The target is a bacterial RusA family crossover junction endodeoxyribonuclease.

Target sequence: MTRIYTKPKTFGGSTKEGSPYWTFKKDIKEAFKNHKKLNSEFGIKIKLFLDKSRVGKNRNDLDNFLKPIIDALNEISVIEEHKMKSIKIERILVDNTKNEGVDVTFL

Starting nanobody, numbered sequentially along its chain: QVQLVESGGGSVQAGGSLRLSCAASGSIDSFHVLAWFRQAPGKGREGVAVIIGEEKYYDAVKGRFTISQDNAKNTLYLQMNSLKPEDTAMYYCAAIKNIKYVEEELLPSEMDYWGQGTQVTVSS

In silico complex, binder last:
């Protein structure tokens, strides 16, 4: 399990260098830059730590967080996306925005 | 500067229970990592339990120990059940205030703050 303390971001309009979406992907890539390449089929478990203020009616759908995480891991060759057998994603509420982030675990 | 002060250590028979406390001088909710480490005689410090978004436990204590925090009291706890003689050690509270990312297996060298420790002795 690797915990990244960058606020999770979905695509919201810009992928340009320095944007919140770009920064979220960059920080995932940095956390996994020395990780072993997964050479066989794998599952992935993702826990999203979101401040309660970000959760509500029609807000921050869980599936929208998958793309930046999977893309980041694939871009640095830690995974090959076509070998992914299963995905588990869970939202966890935090009381302090400082504790927002994501846990990534390979199964 | 944050101060961490452990209490609740002592002597207990095998199979017994103890609850350790770690009082913080500042907001415990402001730390990215809260952890308990231990050091047995003749050994290095090793991880016991950690909060890194959720509770994680090292293999030696899984199912027996529970880490928790009380943000209102700025206190980290370690509930230790089914104690064994091999649990005899100095127990340390430790924390990291800010970090970009962590792996589940934490090293003592990664911690920013340490308590002074509390002794736990388990007799057979």
């Amino acid at each position: 399990m690797t915990r990244i303390y960058t606020k999770p971001k979905t695509f919201g309009g810009s992928t340009k260098e320095g944007s919140p979406y770009w920064t979220f992907k960059k920080d995932i890539k940095e956390a996994f830059k020395n990780h072993k390449k997964l050479n066989s089929e794998f599952g992935i478990k993702i826990k999203l730590f979101l401040d309660k203020s970000r959760v509500g009616k029609n807000r921050n759908d869980l599936d929208n967080f998958l793309k930046p995480i999977i893309d980041a891991l694939n871009e640095i060759s830690v995974i090959e996306e076509h070998k992914m057998k299963s995905i588990k994603i869970e939202r966890i509420l935090v009381d302090n925005t400082k504790n927002e982030g994501v846990d990534v675990t390979f199964l | 500067q944050v101060q961490l002060v452990e209490s609740g250590g002592g002597s207990v028979q095998a199979g017994g229970s103890l609850r350790l406390s770690c009082a913080a001088s500042g907001s415990i909710d402001s730390f990215h990592v809260l952890a308990w480490f231990r050091q047995a005689p003749g050994k290095g410090r090793e991880g016991v339990a950690v909060i890194i978004g959720e509770e994680k436990y090292y293999d030696a204590v899984k199912g027996r120990f529970t880490i928790s925090q009380d943000n209102a009291k700025n206190t980290l706890y370690l509930q230790m059940n089914s104690l064994k003689p091999e649990d005899t050690a100095m127990y340390y509270c430790a924390a990291i205030k800010n970090i970009k990312y962590v792996e589940e297996e934490l090293l003592p060298s990664e911690m920013d703050y340490w308590g002074q420790g509390t002794q736990v002795t388990v007799s057979s």

All structures and binding effects described here are computed predictions, not laboratory measurements.

## Candidate 1: position 52

The substitution is isoleucine 52 to phenylalanine, in the binder's CDR2 loop. Ile52 rests against target Met1, and its backbone hydrogen-bonds to target Arg3. Predicted binding is essentially unchanged, so the starting design stays. Phe52 keeps these contacts, and binder Asp29 adds a hydrogen bond to target Asn96. The site seems to accept either hydrophobic side chain, with no benefit from the ring.

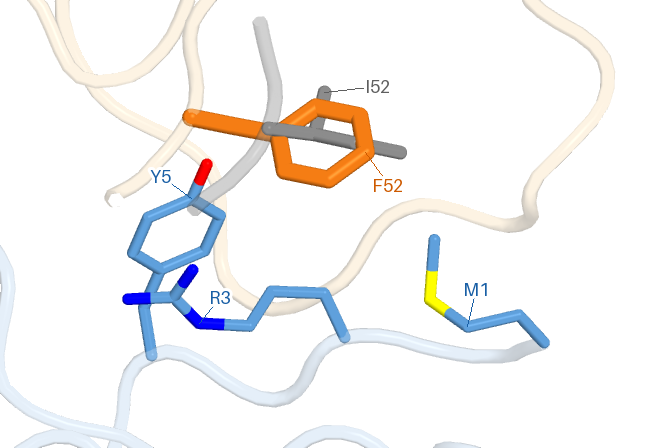
Isoleucine 52 to phenylalanine, with the old side chain in gray, the new one in orange, and target Met1, Arg3 and Tyr5 in blue. Throughout, dashed lines are the polar contacts of just the one model drawn; some don't hold up in repeat predictions, and the text doesn't count them.

## Candidate 2: position 32

In CDR1, histidine 32 changes to asparagine. His32 lies against target Tyr5 and Lys98, hydrogen-bonding to Tyr5 through its own backbone and to the backbone of Lys98. Predicted binding is weaker than for the starting design, and no reliable bound arrangement emerges. Asparagine can form hydrogen bonds, but probably cannot replace the ring's packing surface.

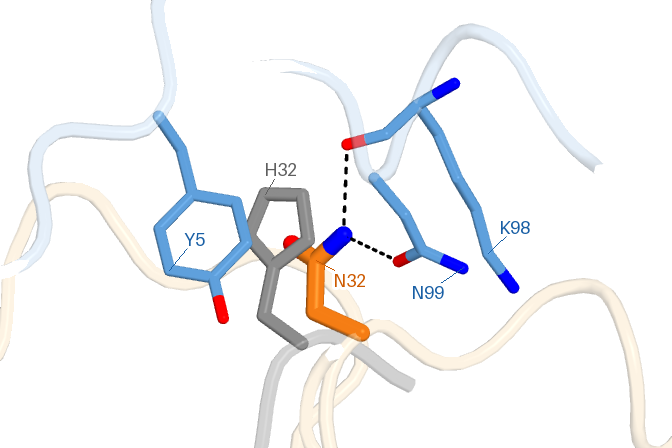
Histidine 32 to asparagine, beside target Tyr5, Lys98 and Asn99.

## Candidate 3: position 104

This candidate changes glutamate 104 to tyrosine in CDR3. Glu104 pairs backbone to backbone with target Met1 and also lies against it. The substitution is predicted to be advantageous, making this the best design so far. Tyr104 keeps those contacts, while binder Ile52 now leans on target Arg3. An uncharged side chain may suit the greasy methionine better, though the contacts at position 104 do not themselves explain the gain.

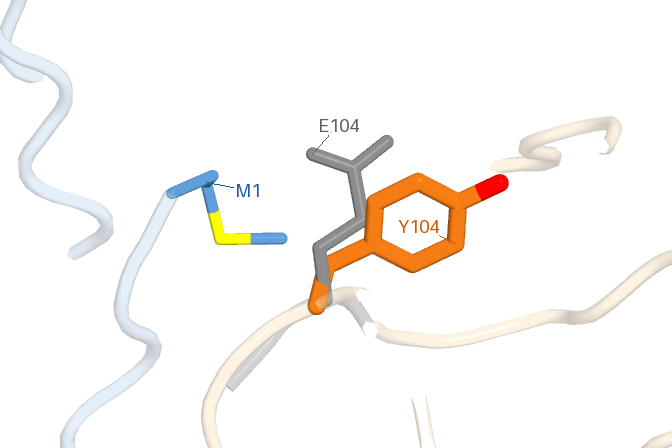
Glutamate 104 to tyrosine, next to target Met1.

## Candidate 4: positions 30, 97, 101 and 102

With Tyr104 carried forward, the substitutions are serine 30 to tyrosine, lysine 97 to tyrosine, tyrosine 101 to leucine and valine 102 to alanine. Ser30 and Lys97 hydrogen-bond through their backbones to target Lys98. Tyr101 covers target Ile4, Glu30 and Ala31, and Val102 pairs with the backbone of target Arg3.

The predicted effect is strongly negative, and the binder's placement becomes uncertain. New rings might crowd target Lys98 while the smaller residues leave gaps, but no single substitution can be blamed.

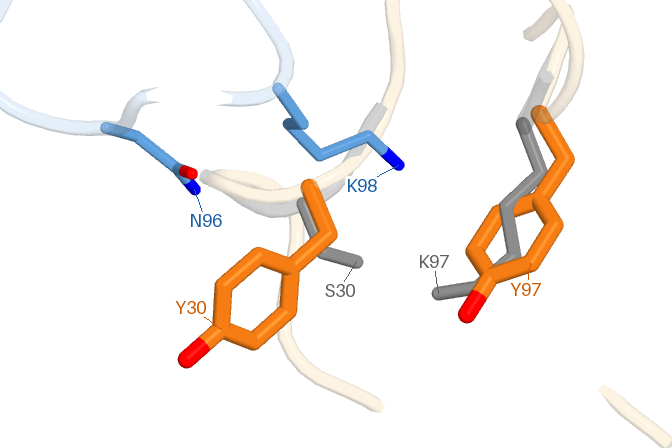
Serine 30 to tyrosine and lysine 97 to tyrosine, overlaid on the earlier design's pose near target Asn96 and Lys98.

## Candidate 5: positions 29, 99, 101 and 104

Here the binder takes aspartate 29 to glycine, isoleucine 99 to glutamine, tyrosine 101 to arginine and tyrosine 104 to asparagine. Asp29 hydrogen-bonds to target Asn96, and Ile99 sits against target Tyr5. Tyr101 covers the target's Ile4, Glu30 and Ala31, while Tyr104 holds its Met1.

Predicted binding is greatly reduced, with no dependable complex to inspect. Trading so much nonpolar surface for polar groups is a plausible collective cause.

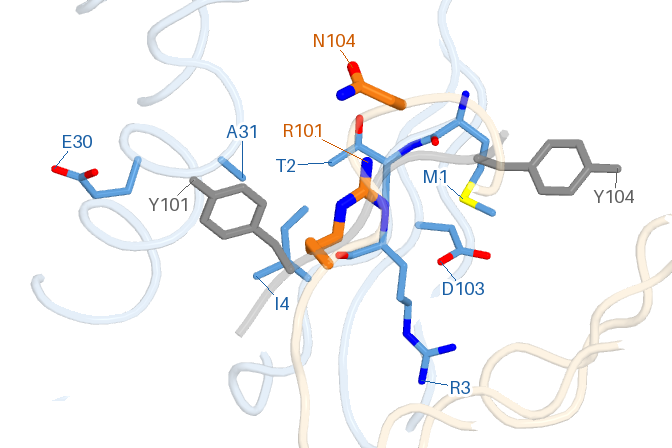
Tyrosine 101 to arginine and tyrosine 104 to asparagine, overlaid on the earlier pose near target Met1, Arg3, Ile4, Glu30 and Ala31.

## Candidate 6: position 32

Histidine 32 to asparagine is now tried on the Tyr104 design, where His32 still bridges target Tyr5 and Lys98. Predicted binding is much weaker, and again the binder finds no settled position. The histidine appears to matter with either residue at position 104.

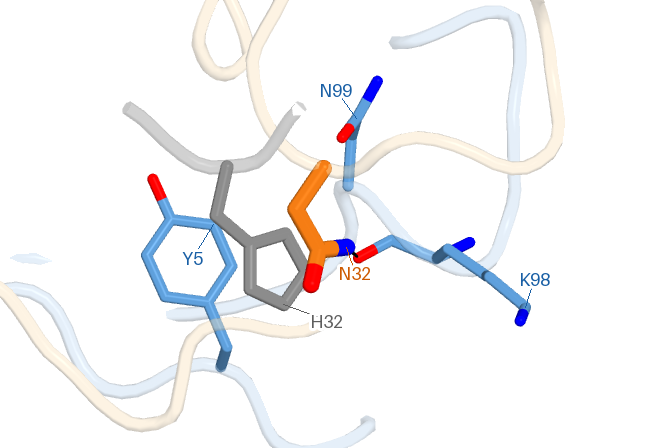
Histidine 32 to asparagine, with target Tyr5, Lys98 and Asn99.

## Candidate 7: positions 100, 102, 103 and 104

The CDR3 substitutions are lysine 100 to threonine, valine 102 to glycine, glutamate 103 to leucine and tyrosine 104 to leucine. Lys100, Val102 and Tyr104 pair with the backbones of target Tyr5, Arg3 and Met1 respectively, and Glu103 touches target Thr2.

The set is predicted to be severely damaging and gives no trustworthy pose. The alternating backbone bonds resemble those between neighbouring beta strands. Flexible glycine could loosen such pairing, although its role is not isolated.

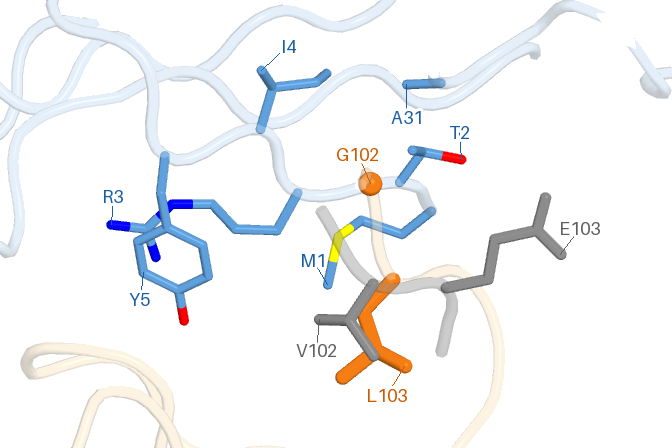
Valine 102 to glycine and glutamate 103 to leucine, superimposed on the earlier pose along target Met1 to Tyr5 and Ala31.

## Candidate 8: position 32

The next substitution is histidine 32 to glutamine, at the binder's contact with target Tyr5 and Lys98. It is expected to hurt considerably, and the modelled complex is unreliable. Glutamine reaches further than asparagine, yet neither amide substitutes for histidine. This suggests that the flat ring and its hydrogen-bonding geometry matter more than polarity alone.

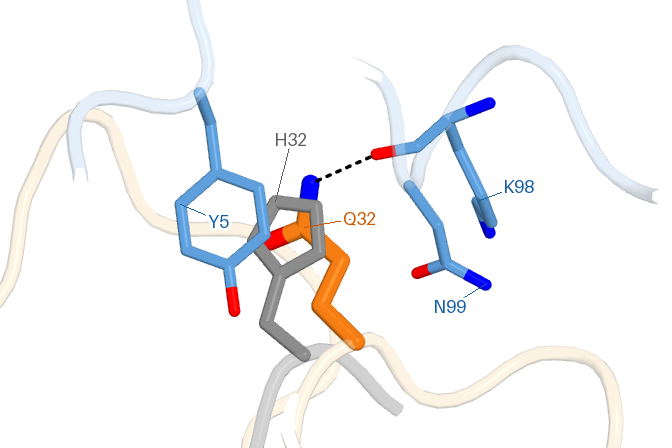
Histidine 32 to glutamine, near target Tyr5, Lys98 and Asn99.

## Candidate 9: position 53

In CDR2, glycine 53 changes to aspartate. Gly53 only grazes target Arg3 and Phe49. Predicted binding drops sharply, leaving no credible docked structure. Although the nearby arginine offers an opposite charge, there may be no room for a side chain, or the loop may need backbone angles that favor glycine.

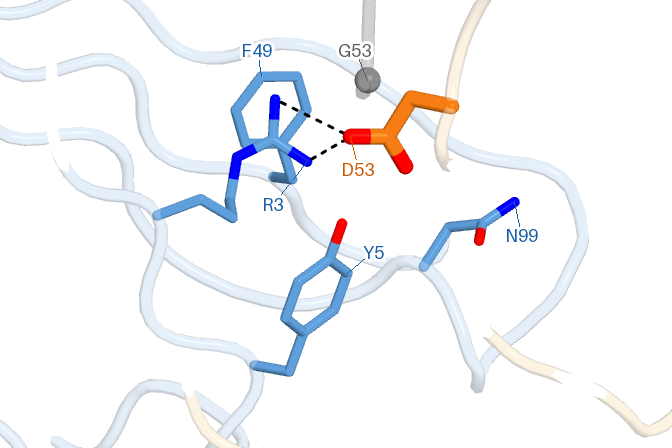
Glycine 53 to aspartate, among target Arg3, Tyr5, Phe49 and Asn99.

## Candidate 10: positions 30, 31, 97 and 99

This candidate combines serine 30 to arginine, phenylalanine 31 to methionine, lysine 97 to tryptophan and isoleucine 99 to tryptophan. The backbones of Ser30 and Lys97 bond to target Lys98, Phe31 brushes target Lys98 and Asn99, and Ile99 meets target Tyr5.

The predicted effect is heavily negative, with no clear binding mode. Bulky tryptophans and an added positive charge near the target's lysine could each contribute.

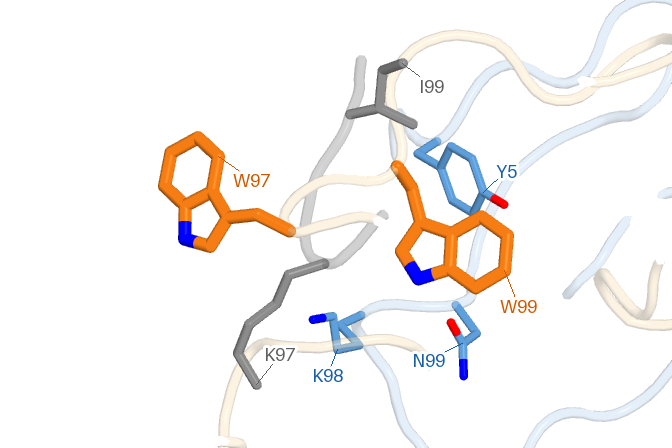
Isoleucine 99 to tryptophan and lysine 97 to tryptophan, placed on the earlier pose beside target Tyr5, Lys98 and Asn99.

## Candidate 11: position 100

The lone substitution is lysine 100 to asparagine, at a CDR3 residue whose backbone pairs with that of target Tyr5. Predicted binding is far weaker, and no stable placement is found. Asparagine has the same backbone groups, so the contact does not explain the loss. Its lower preference for extended strands is one possibility.

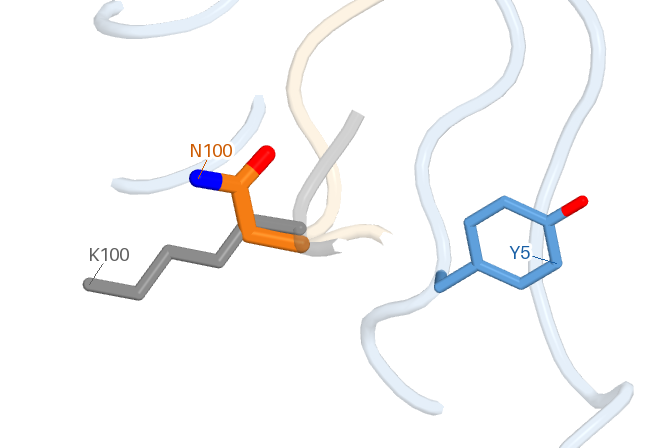
Lysine 100 to asparagine, overlaid on the earlier pose next to target Tyr5.

## Candidate 12: positions 31, 99, 101 and 103

The binder receives phenylalanine 31 to leucine, isoleucine 99 to phenylalanine, tyrosine 101 to phenylalanine and glutamate 103 to valine. Phe31 skims target Lys98 and Asn99, Ile99 contacts target Tyr5, Tyr101 covers target Ile4, Glu30 and Ala31, and Glu103 meets target Thr2.

Together they are predicted to be very damaging, and the pose is poorly defined. All the new residues are hydrophobic, so greasiness alone seems insufficient, but the responsible substitution cannot be picked out.

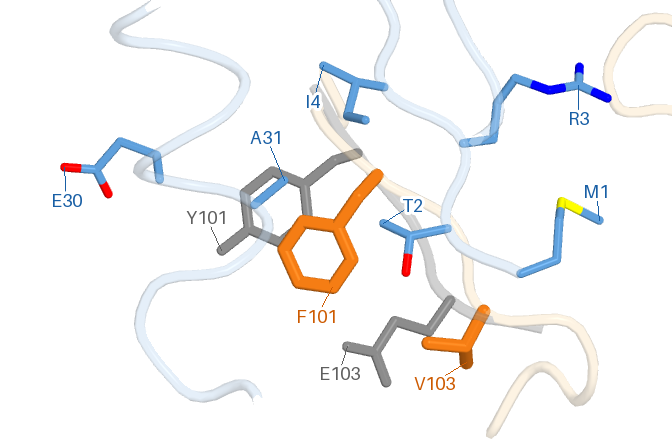
Tyrosine 101 to phenylalanine and glutamate 103 to valine, with target Met1 to Ile4, Glu30 and Ala31.

## Candidate 13: position 106

Further along CDR3, leucine 106 changes to asparagine. Leu106 has no persistent contact with the target. Predicted binding is greatly improved, and this becomes the best design so far.

Asn106 makes no lasting target contact either. However, binder Tyr104 now hydrogen-bonds to target Arg3 and Asp103 and lies against them. The benefit is therefore probably indirect, perhaps through a change in loop shape that repositions nearby residues.

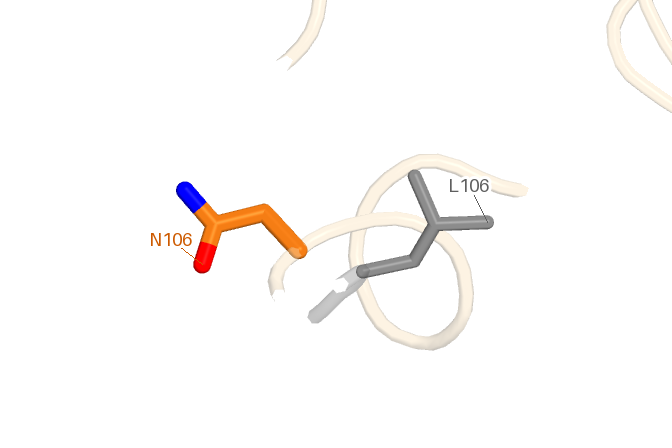
Leucine 106 to asparagine, with no target residue close enough to be drawn.

## Candidate 14: positions 31, 33, 100 and 104

On the design carrying Tyr104 and Asn106, the substitutions are phenylalanine 31 to isoleucine, valine 33 to alanine, lysine 100 to leucine and tyrosine 104 to valine. Phe31 and Val33 lightly contact target Asn99 and Tyr5 respectively. Lys100 pairs with the backbone of target Tyr5, and Tyr104 engages target Met1, Arg3 and Asp103.

Predicted binding is sharply reduced, without a convincing complex. Valine lacks tyrosine's reach, but the cause could equally lie in CDR1 or at position 100, already sensitive on its own.

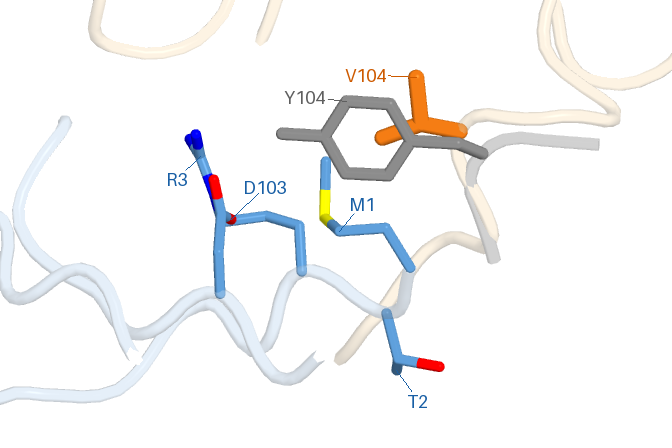
Tyrosine 104 to valine, near target Met1, Thr2, Arg3 and Asp103.

## Candidate 15: positions 33, 52, 56 and 101

This set is valine 33 to leucine, isoleucine 52 to lysine, lysine 56 to tyrosine and tyrosine 101 to leucine. Val33 grazes target Tyr5, and Ile52 contacts target Arg3. Lys56 touches target Met1 near the like-charged target Lys47, and Tyr101 covers target Ile4, Glu30 and Ala31.

The combination is expected to hurt badly, and the binder's position is unresolved. Lys52 might repel the target's arginine, and position 101 loses its ring, but neither effect is tested alone.

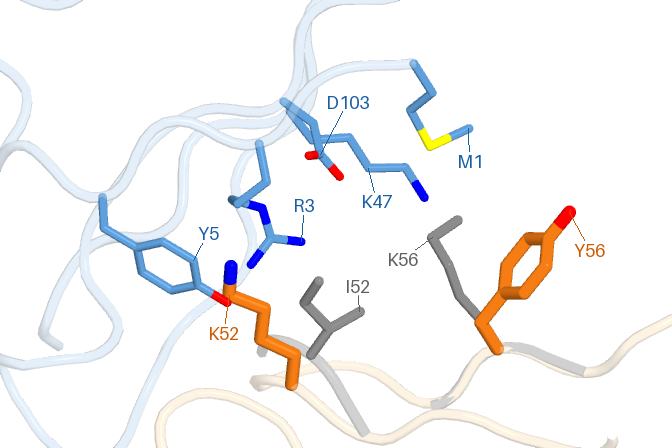
Isoleucine 52 to lysine and lysine 56 to tyrosine, superimposed on the earlier pose near target Met1, Arg3, Tyr5, Lys47 and Asp103.

## Candidate 16: position 99

In CDR3, isoleucine 99 changes to glycine. Ile99 presses against target Tyr5. The predicted effect is strongly negative, and no well-defined complex forms in the model. Removing the side chain probably costs both hydrophobic contact and stiffness beside the paired backbone segment.

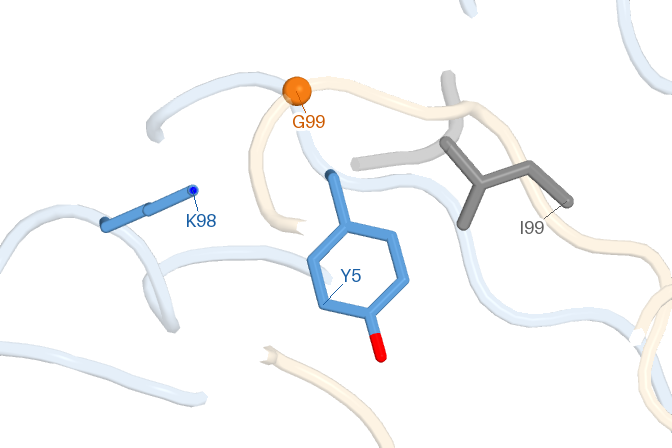
Isoleucine 99 to glycine, overlaid on the earlier pose with target Tyr5 and Lys98.

## Candidate 17: position 53

Glycine 53 to aspartate is tried with Asn106 present. Gly53 now lies at the edge of contact with target Arg3, Phe49, Ile92 and Val94. Once more predicted binding is much weaker, with no reliable pose. These mostly nonpolar neighbours suggest a tight site that is poorly suited to a carboxylate.

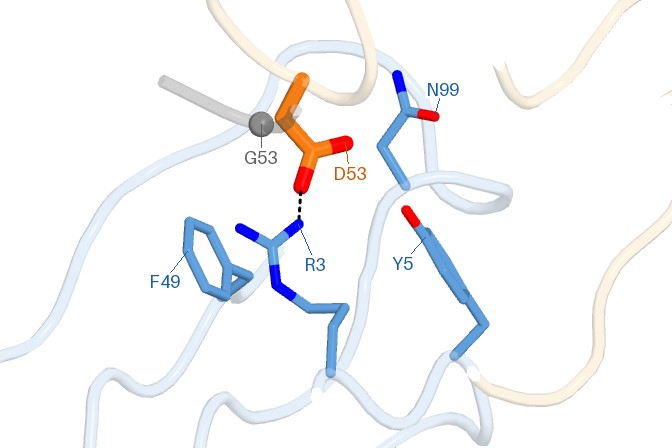
Glycine 53 to aspartate, with target Arg3, Tyr5, Phe49 and Asn99.

## Candidate 18: positions 30, 54, 101 and 104

The substitutions are serine 30 to aspartate, glutamate 54 to aspartate, tyrosine 101 to phenylalanine and tyrosine 104 to methionine. Ser30 bonds through its backbone to target Lys98. Glu54 forms a salt bridge with target Lys47 and lies against it and Phe49, close to the like-charged target Asp103. Tyr101 covers target Ile4, Glu30 and Ala31, while Tyr104 engages target Met1, Arg3 and Asp103.

Predicted binding is stronger, and all four are carried forward in the best design so far. Asp30 keeps the backbone bond, and its charge may complement target Lys98. Asp54 retains the salt bridge and touches target Phe49 and Ile92, still near Asp103. Phe101 covers the same patch, so the hydroxyl appears dispensable. Met104 holds target Met1 but gives up Arg3 and Asp103.

Elsewhere, binder Lys56 gains a salt bridge to target Asp103, Asp29 a hydrogen bond to target Asn96, and Ile52 contact with target Met1. Better charge pairing may contribute, but no substitution earns individual credit.

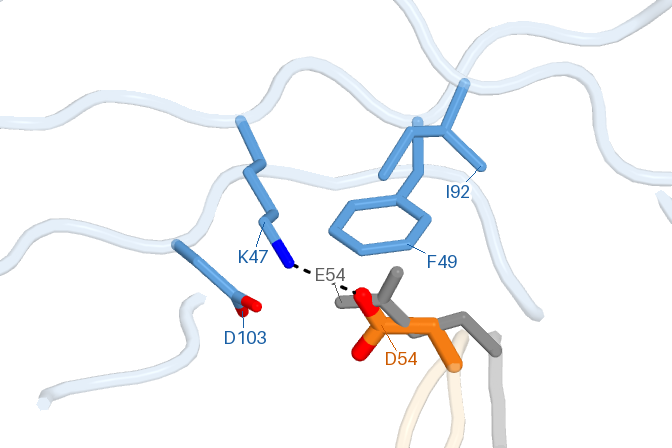
Glutamate 54 to aspartate, among target Lys47, Phe49, Ile92 and Asp103.

## Candidate 19: position 98

This candidate changes asparagine 98 to alanine in CDR3. Binder Asn98 hydrogen-bonds to target Lys98. The substitution is predicted to be highly damaging, and the bound arrangement becomes uncertain. Alanine has no polar side chain, so losing that bond is a likely reason.

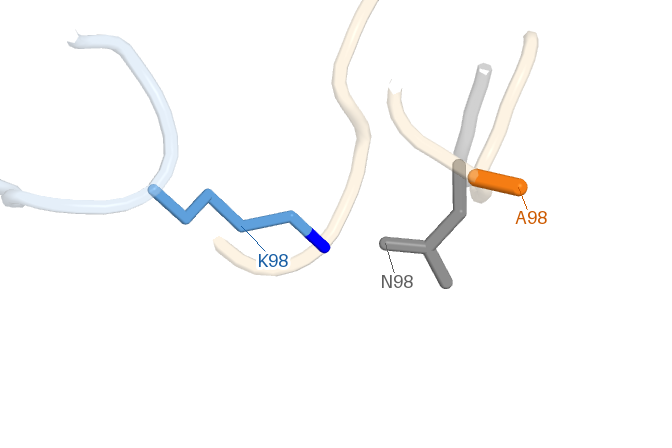
Asparagine 98 to alanine, placed on the earlier pose beside target Lys98.

## The resulting design and the target's preferences

The overall best is candidate 18, which differs from the start by Asp30, Asp54, Phe101, Met104 and Asn106. Its predicted binding is much stronger than the starting design's, although confidence in the modelled interface is only moderate.

Final sequence: QVQLVESGGGSVQAGGSLRLSCAASGSIDDFHVLAWFRQAPGKGREGVAVIIGDEKYYDAVKGRFTISQDNAKNTLYLQMNSLKPEDTAMYYCAAIKNIKFVEMENLPSEMDYWGQGTQVTVSS

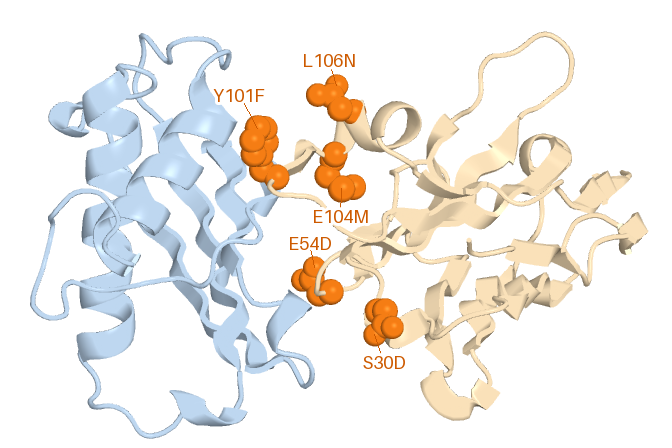
The whole final complex, with the target in pale blue, the binder in pale orange and side chains that differ from the start as orange spheres.

The predictions favor a CDR3 that runs along the target's first five residues, pairing through the backbones of binder Lys100, Val102 and Met104. Around this segment they favor isoleucine at 99 against target Tyr5, an aromatic ring at 101 over target Ile4, Glu30 and Ala31, and tyrosine or methionine at 104 against target Met1. Asparagine is preferred to leucine at 106, even without direct contact.

Around target Lys98, the predictions favor keeping binder His32 and Asn98, along with the backbone bonds from positions 30 and 97, while binder Asp29 holds target Asn96. In CDR2 they favor a hydrophobic residue at 52, glycine at 53, an acid at 54 facing target Lys47, and lysine at 56 facing target Asp103.

The clearest changes to avoid are amides at 32, aspartate at 53, alanine at 98, glycine at 99 and asparagine at 100, each predicted to weaken binding on its own. Combined substitutions fare poorly except in the one set that largely preserves the existing contacts.